Q: The target is a blue (type 1) copper domain-containing protein from Pseudomonadota, possibly just one domain of it.

Target sequence: MLMHKKRGSRVKVFGICLAFLLTPFVATKAYAGGYAQHQISIKGFEFVPKELQVSRGDTVVWVNHDIVPHSIVISSTEQAISPELESGETFIYVVGSSMAYECGLHPSMTGKLTIP

Starting minibinder: GEAERRFERARREMLREVLEYLEEKRPSEEDRREILEQFELFAEPSRGDLERFRRIFPRFMRNVREMLQ

The predicted pose of the binder on its target:
């Protein structure tokens, strides 16, 4: 039995469903800001701020403002987590745990991410 | 010793190249000061690692050239 057009199947029930699906998805995306983004400036052979409180899942962005390259190395393992960042380049990291780090090219440059 | 003489010679040659470029470009006093300060901050930790110093210097110069375009 074909659906009767009495209700006007053209009444755009499908349009309503599409709008509903898109609207919840867009709204959820627009309001799903549970994670913070932080920036650390690399300037004057320092990480600024030197110590930063973060939460698991937050994003940290390092920006190299120095003329020489710098990198991010985990102090405890000496494992580089970033490439060598040229002047103006950035590195984006999703926080998994507290981390002490240093520059791989200039080990006296140190920083710390702390999850309280 | 020999390692320190090799480092000091390399540092002087690199500094000469920086100074020649700065004389050619005639940047602001602020930019000149920053570039020379960054060279010294780069040179001091490299004292024990001439290979790294030589590897990074061309990149320093490329970034200076881009800064002063």
């Amino acid at each position: 039995m074909l659906m009767h057009k009495k209700r006007g199947s053209r009444v755009k029930v499908f349009g309503i469903c599409l709008a509903f699906l898109l609207t919840p998805f867009v709204a959820t995306k627009a309001y799903a800001g549970g994670y913070a983004q932080h920036q650390i400036s690399i300037k004057g052979f320092e990480f600024v701020p030197k110590e930063l409180q973060v939460s698991r899942g937050d994003t940290v962005v390092w920006v190299n403002h120095d003329i020489v390259p710098h990198s991010i190395v985990i102090s405890s393992t000496e494992q580089a987590i970033s490439p060598e960042l040229e002047s103006g380049e950035t590195f984006i990291y999703v926080v998994g745990s507290s981390m002490a780090y240093e520059c791989g090219l200039h080990p006296s440059m140190t920083g710390k991410l702390t999850i309280p | 010793g020999e390692a320190e003489r090799r480092f000091e010679r390399a540092r002087r040659e690199m500094l000469r190249e920086v100074l020649e470029y700065l004389e050619e470009k005639r940047p602001s006093e602020e930019d000149r000061r920053e570039i020379l300060e960054q060279f010294e901050l780069f040179a001091e930790p490299s004292r024990g690692d001439l290979e790294r110093f030589r590897r990074i210097f061309p990149r320093f110069m490329r970034n200076v050239r881009e800064m002063l375009q």

A: All structures here, and all gains, losses and neutral effects, are computational estimates rather than measurements.

Q: What does Asn63 to Trp do in the binder's third helix?

A: It is predicted to be very harmful. Asn63 hydrogen-bonds to the target's Glu86 and Ile67 backbone, and rests against Ile67 and Ser87. With tryptophan, no reliable binding arrangement emerges, perhaps because the bulky ring cannot fit this polar niche.

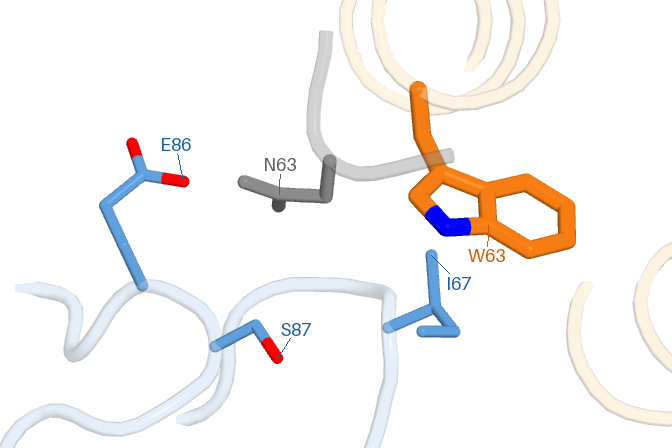
Asn63 to Trp near target Ile67, Glu86 and Ser87, with the old side chain gray, the new one orange and target residues blue. Each close-up shows one of several predicted models, with close polar atoms joined by dashes; the text follows the consensus of the predictions, so the two can differ.

Q: And Gln38 to Asp, in the second helix?

A: That variant is inferior by the score. Gln38 hydrogen-bonds to the target's Asp66 and Ile67 backbone. Aspartate keeps the backbone bond but puts a negative charge beside Asp66, probably replacing attraction with repulsion.

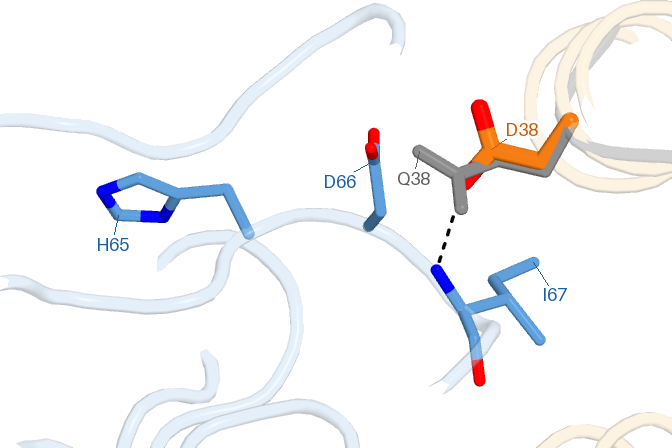
Gln38 to Asp near target His65, Asp66 and Ile67, with the old binder overlaid on the new pose.

Q: What about Arg52 to Ala, in the third helix?

A: The mutation is predicted to be damaging. Arginine lies against the target's Leu105 and hydrogen-bonds to its backbone. Alanine, short and nonpolar, makes no lasting contact.

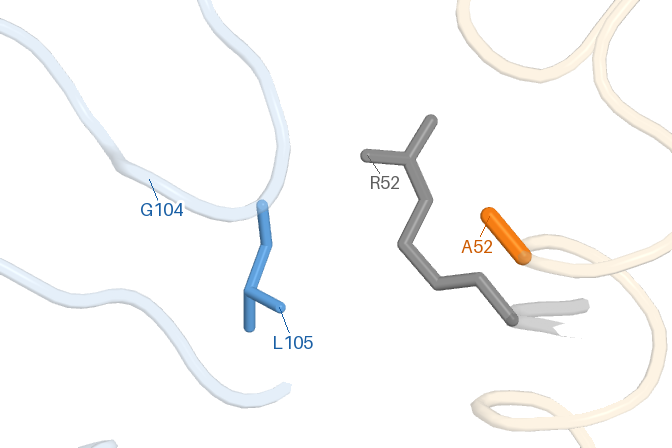
Arg52 to Ala near target Gly104 and Leu105.

Q: How does Leu41 to Gly fare in the second helix?

A: It is predicted to be helpful and becomes the running best. Leucine leans on the target's Phe45, which glycine only grazes. However, binder Phe42 now reaches that ring and binder Gln38 bonds to the target's Val68 backbone, while binder Val64 leaves target Ile67. Since glycine usually destabilizes helices, the benefit may come from this resettling.

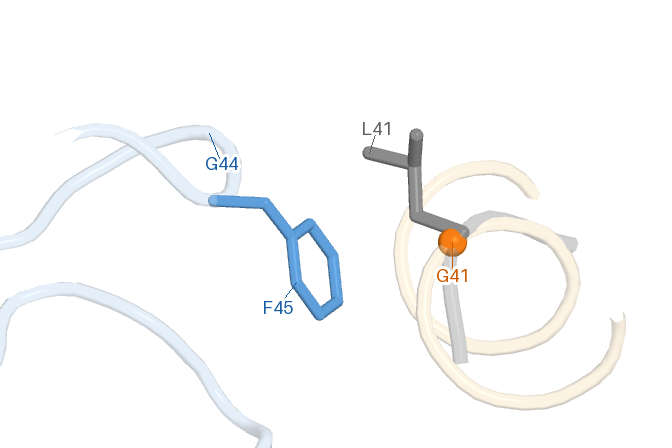
Leu41 to Gly near target Gly44 and Phe45.

Q: What if Gly41 to Leu and Pro45 to Glu, in the second helix, join Met67 to Arg in the third?

A: The combination is superior by the score, so the running best now carries all three. Restored Leu41 covers the target's Gly44 and Phe45. Where proline skimmed target His106, glutamate touches target Phe45 and hydrogen-bonds to Ser108. Arginine keeps methionine's contact with target Ile67 and adds hydrogen bonds to Ser87 and the His65 backbone.

Elsewhere, binder Ile56 and Val64 gain contact with target Val68 and Ile67, respectively. Binder Gln38 loses its Val68 bond, and binder Arg55 its salt bridge to target Glu84. No single mutation can take the credit.

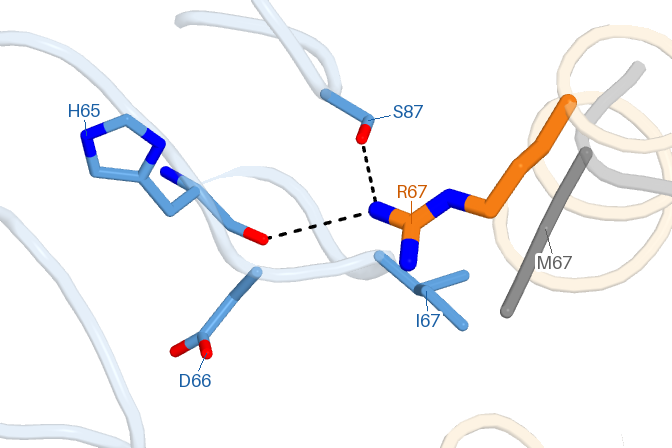
Met67 to Arg near target His65, Asp66, Ile67 and Ser87.

Q: What happens with Asn63 to Ser?

A: The prediction is a large setback. Serine touches the target's Val68 but loses asparagine's bonds to Glu86 and the Ile67 backbone, and binder Ile35 slips off Ile67. With a larger and a smaller residue both faring badly, asparagine's particular reach and amide group seem important.

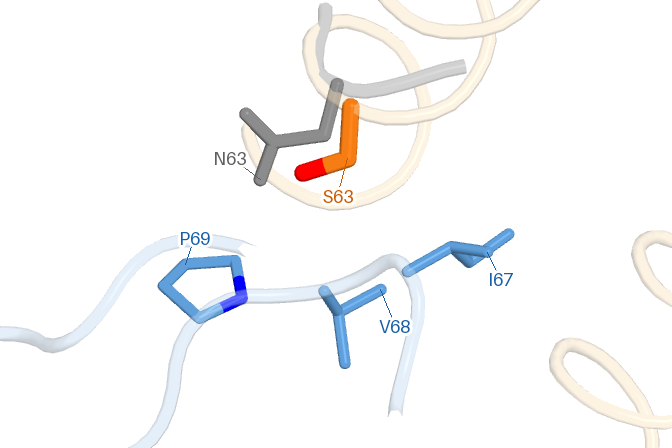
Asn63 to Ser near target Ile67, Val68 and Pro69, with the old binder overlaid on the new pose.

Q: And Arg59 to Trp, in the third helix?

A: This is predicted to be highly damaging. Arginine lies across the target's Pro69 and forms salt bridges with Glu84 and Glu86. Tryptophan gives no trustworthy model of the complex, plausibly because it adds rigid bulk while removing the charge.

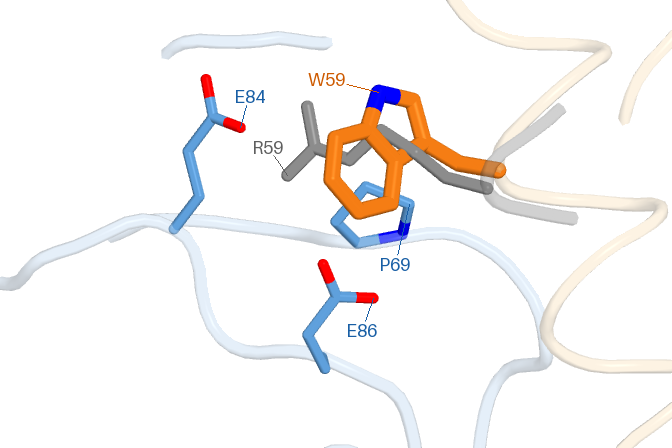
Arg59 to Trp near target Pro69, Glu84 and Glu86.

Q: How about Phe42 to Tyr in the second helix, with Arg55 to His and Arg62 to Val in the third?

A: By the score, this variant is inferior to the running best. Tyrosine keeps phenylalanine's contacts with the target's Phe45 and Val68. Arg55 only brushed target Leu105, whereas Arg62 paired with target Glu86, and neither replacement holds a contact. The lost salt bridge is a plausible cause, but the mutations are not separated.

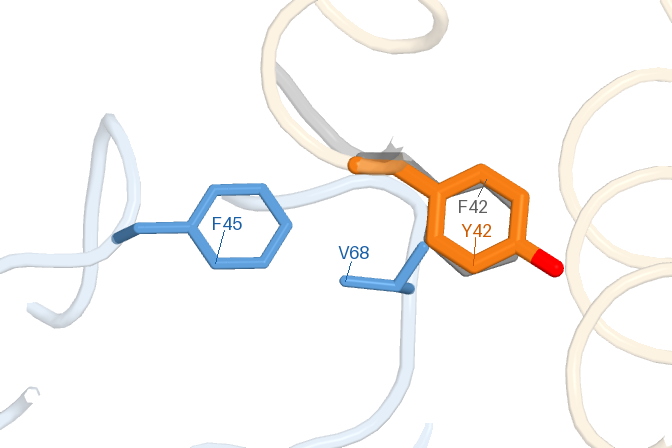
Phe42 to Tyr near target Phe45 and Val68.

Q: What does Phe60 to Leu do in the third helix?

A: It is predicted to be tolerated, leaving the running best unchanged. Leucine covers the target's Ile67 and Val68 as phenylalanine does, so an aromatic ring seems unnecessary. Binder Ile35 and Arg67 lose their packing against Ile67, and binder Gln38 its bond to target Asp66, with little net effect.

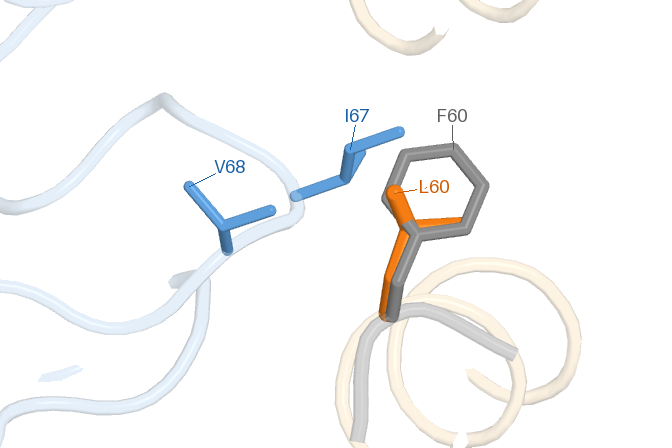
Phe60 to Leu near target Ile67 and Val68.

Q: And Arg59 to Met?

A: The predicted effect is harmful. Methionine still lies on the target's Pro69 but cannot pair with Glu84 or Glu86. Binder Arg55 picks up Glu84, apparently without making up the loss. This suggests that charge matters at position 59 as well as shape.

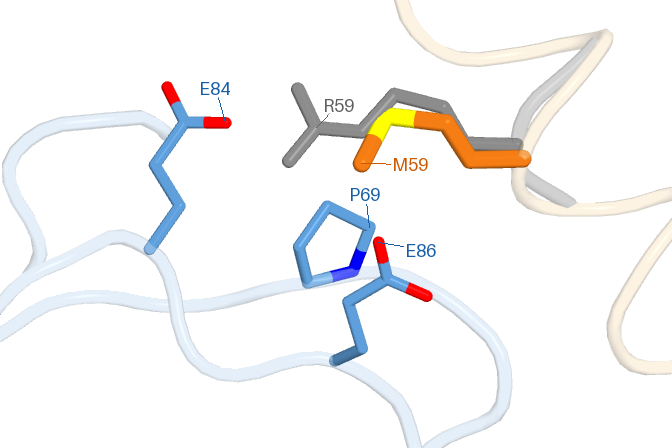
Arg59 to Met near target Pro69, Glu84 and Glu86.

Q: What about Ile56 to Leu, in the third helix?

A: This mutation is predicted to be harmless, with no gain to carry forward. Isoleucine nestles against the target's Val68, Pro69 and Leu105, while leucine only skims these and His106. Keeping the same hydrophobic bulk may be enough.

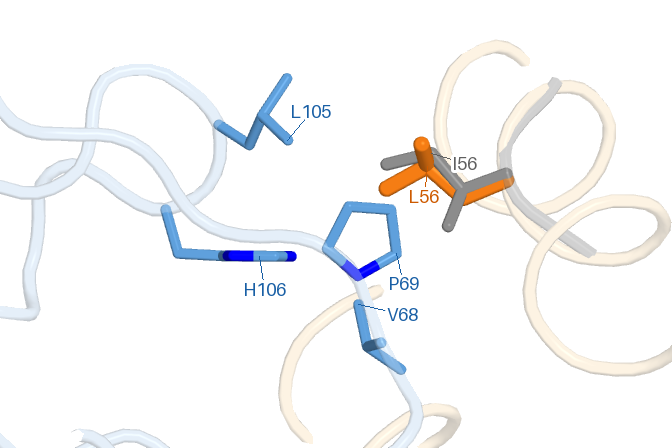
Ile56 to Leu near target Val68, Pro69, Leu105 and His106.

Q: How does Phe42 to Val fare?

A: It is far inferior by the score. Valine still touches the target's Phe45 but loses Val68, and binder Ile56 comes away from target Val68 and Pro69. A ring here probably fills space that also helps seat the neighboring helix.

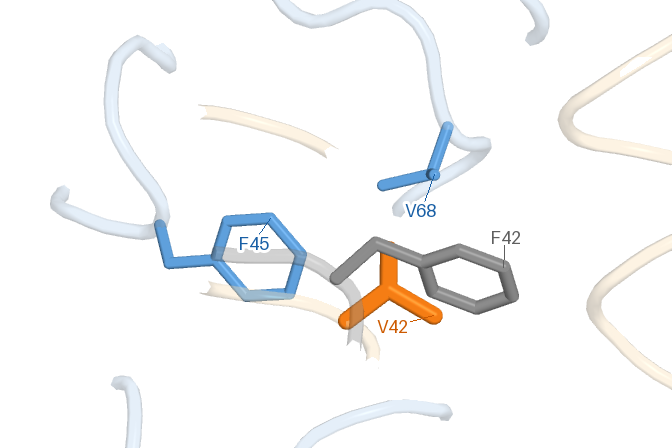
Phe42 to Val near target Phe45 and Val68.

Q: And Ile56 to Val?

A: The result is predicted to be damaging. One carbon smaller, valine keeps the target's Pro69 but loses Val68 and Leu105. Given that leucine is tolerated, size seems to count for more than branching.

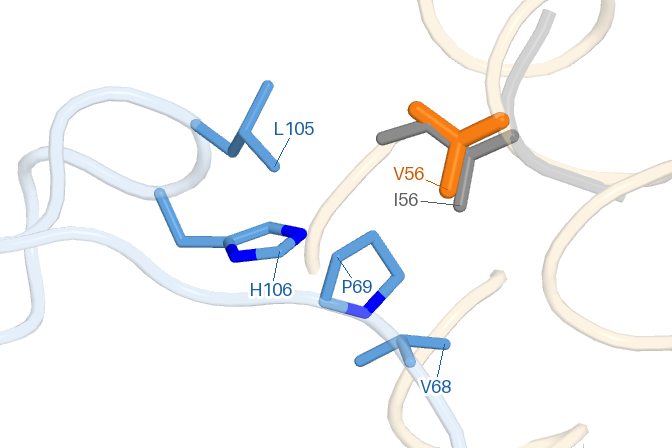
Ile56 to Val near target Val68, Pro69, Leu105 and His106.

Q: What comes of Leu41 to Asp?

A: This variant scores as inferior. Aspartate stays against the target's Phe45 but leaves Gly44, and binder Gln38 loses its bond to target Asp66. Since glycine did well here earlier, the trouble is more likely a negative charge beside a nonpolar ring than reduced bulk.

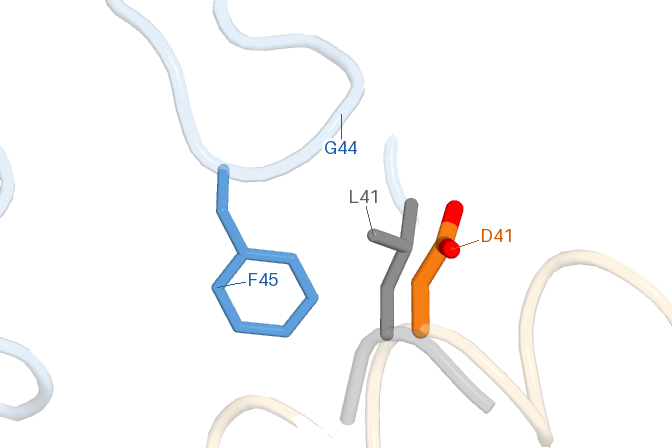
Leu41 to Asp near target Gly44 and Phe45.

Q: What about the binder's Glu45 to Ala?

A: The prediction is neutral, so glutamate stays. Alanine keeps the contact with the target's Phe45 and gives up the hydrogen bond to Ser108, which therefore seems to contribute little.

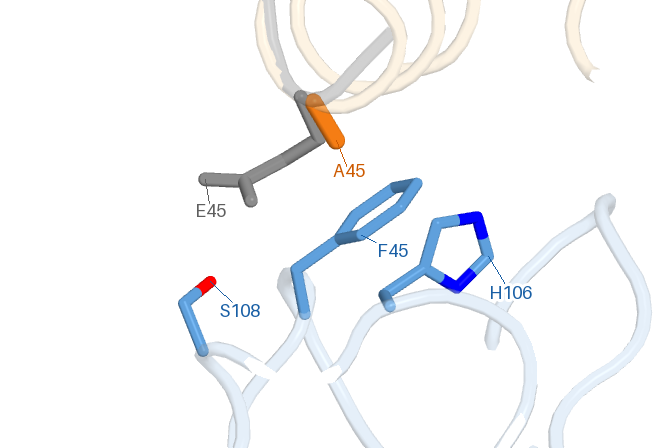
Binder Glu45 to Ala near target Phe45, His106 and Ser108.

Q: And Phe42 to His?

A: It is predicted to be advantageous and joins the running best. Histidine preserves the contacts with the target's Phe45 and Val68 and adds a hydrogen bond to His106, so it probably serves as both filler and polar partner.

Binder Glu34 also reaches target Ile67, while binder Gln38 gains target Phe45 and the Val68 backbone. In exchange, binder Leu41, Glu45 and Ile56 lose contact with target Gly44, Phe45 and Val68, respectively.

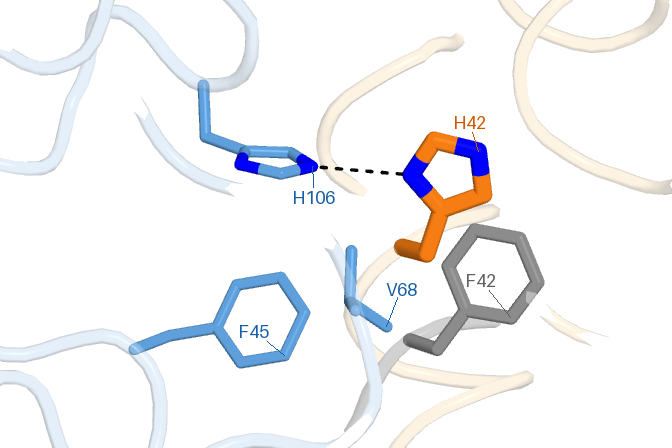
Phe42 to His near target Phe45, Val68 and His106.

Q: What does Gln38 to Ser do?

A: That mutation is predicted to be harmful. Glutamine fits against the target's Phe45, Asp66 and Ile67, hydrogen-bonding to Asp66 and the backbone of Ile67 and Val68. Serine merely grazes Phe45, Ile67 and Val68, and is presumably too short to make those bonds.

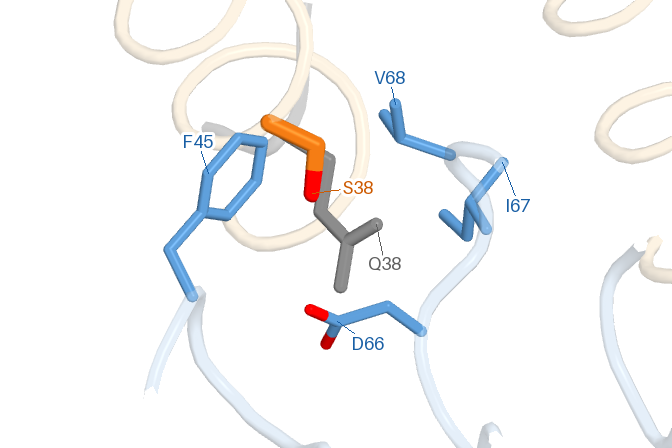
Gln38 to Ser near target Phe45, Asp66, Ile67 and Val68.

Q: Which design is best overall?

A: The one carrying Phe42 to His, Pro45 to Glu and Met67 to Arg, with the original Leu41. It is far superior to the start by the score, and its interface is predicted with confidence.

Its sequence: GEAERRFERARREMLREVLEYLEEKRPSEEDRREILEQFELHAEESRGDLERFRRIFPRFMRNVRERLQ

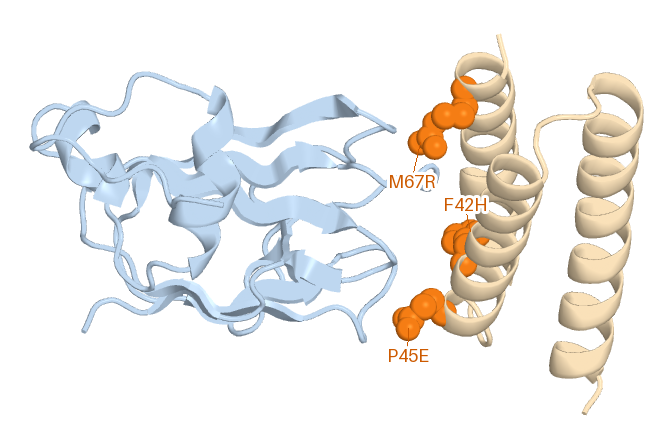
The whole final complex, with the target pale blue, the binder pale orange and side chains that differ from the start as orange spheres.

Q: What does this target want from a binder?

A: The predictions favor hydrophobic cover for the target's loop residues Phe45, Ile67, Val68, Pro69 and Leu105, framed by well-placed polar groups. On the binder, that means a ring at 42, preferably histidine to bond with target His106, isoleucine or leucine at 56, and phenylalanine or leucine at 60.

They favor the amides of binder Gln38 and Asn63 for gripping the backbone around target Ile67, binder Arg52 for target Leu105, and binder Arg59 for target Glu84 and Glu86. Support for binder Arg62 and Arg67 comes only from combined mutations, and binder position 45 accepts glutamate or alanine.

They disfavor aspartate at binder positions 38 and 41, tryptophan at 59 and 63, losing the charge at 59, and the shorter side chains tried at 38, 42, 52, 56 and 63.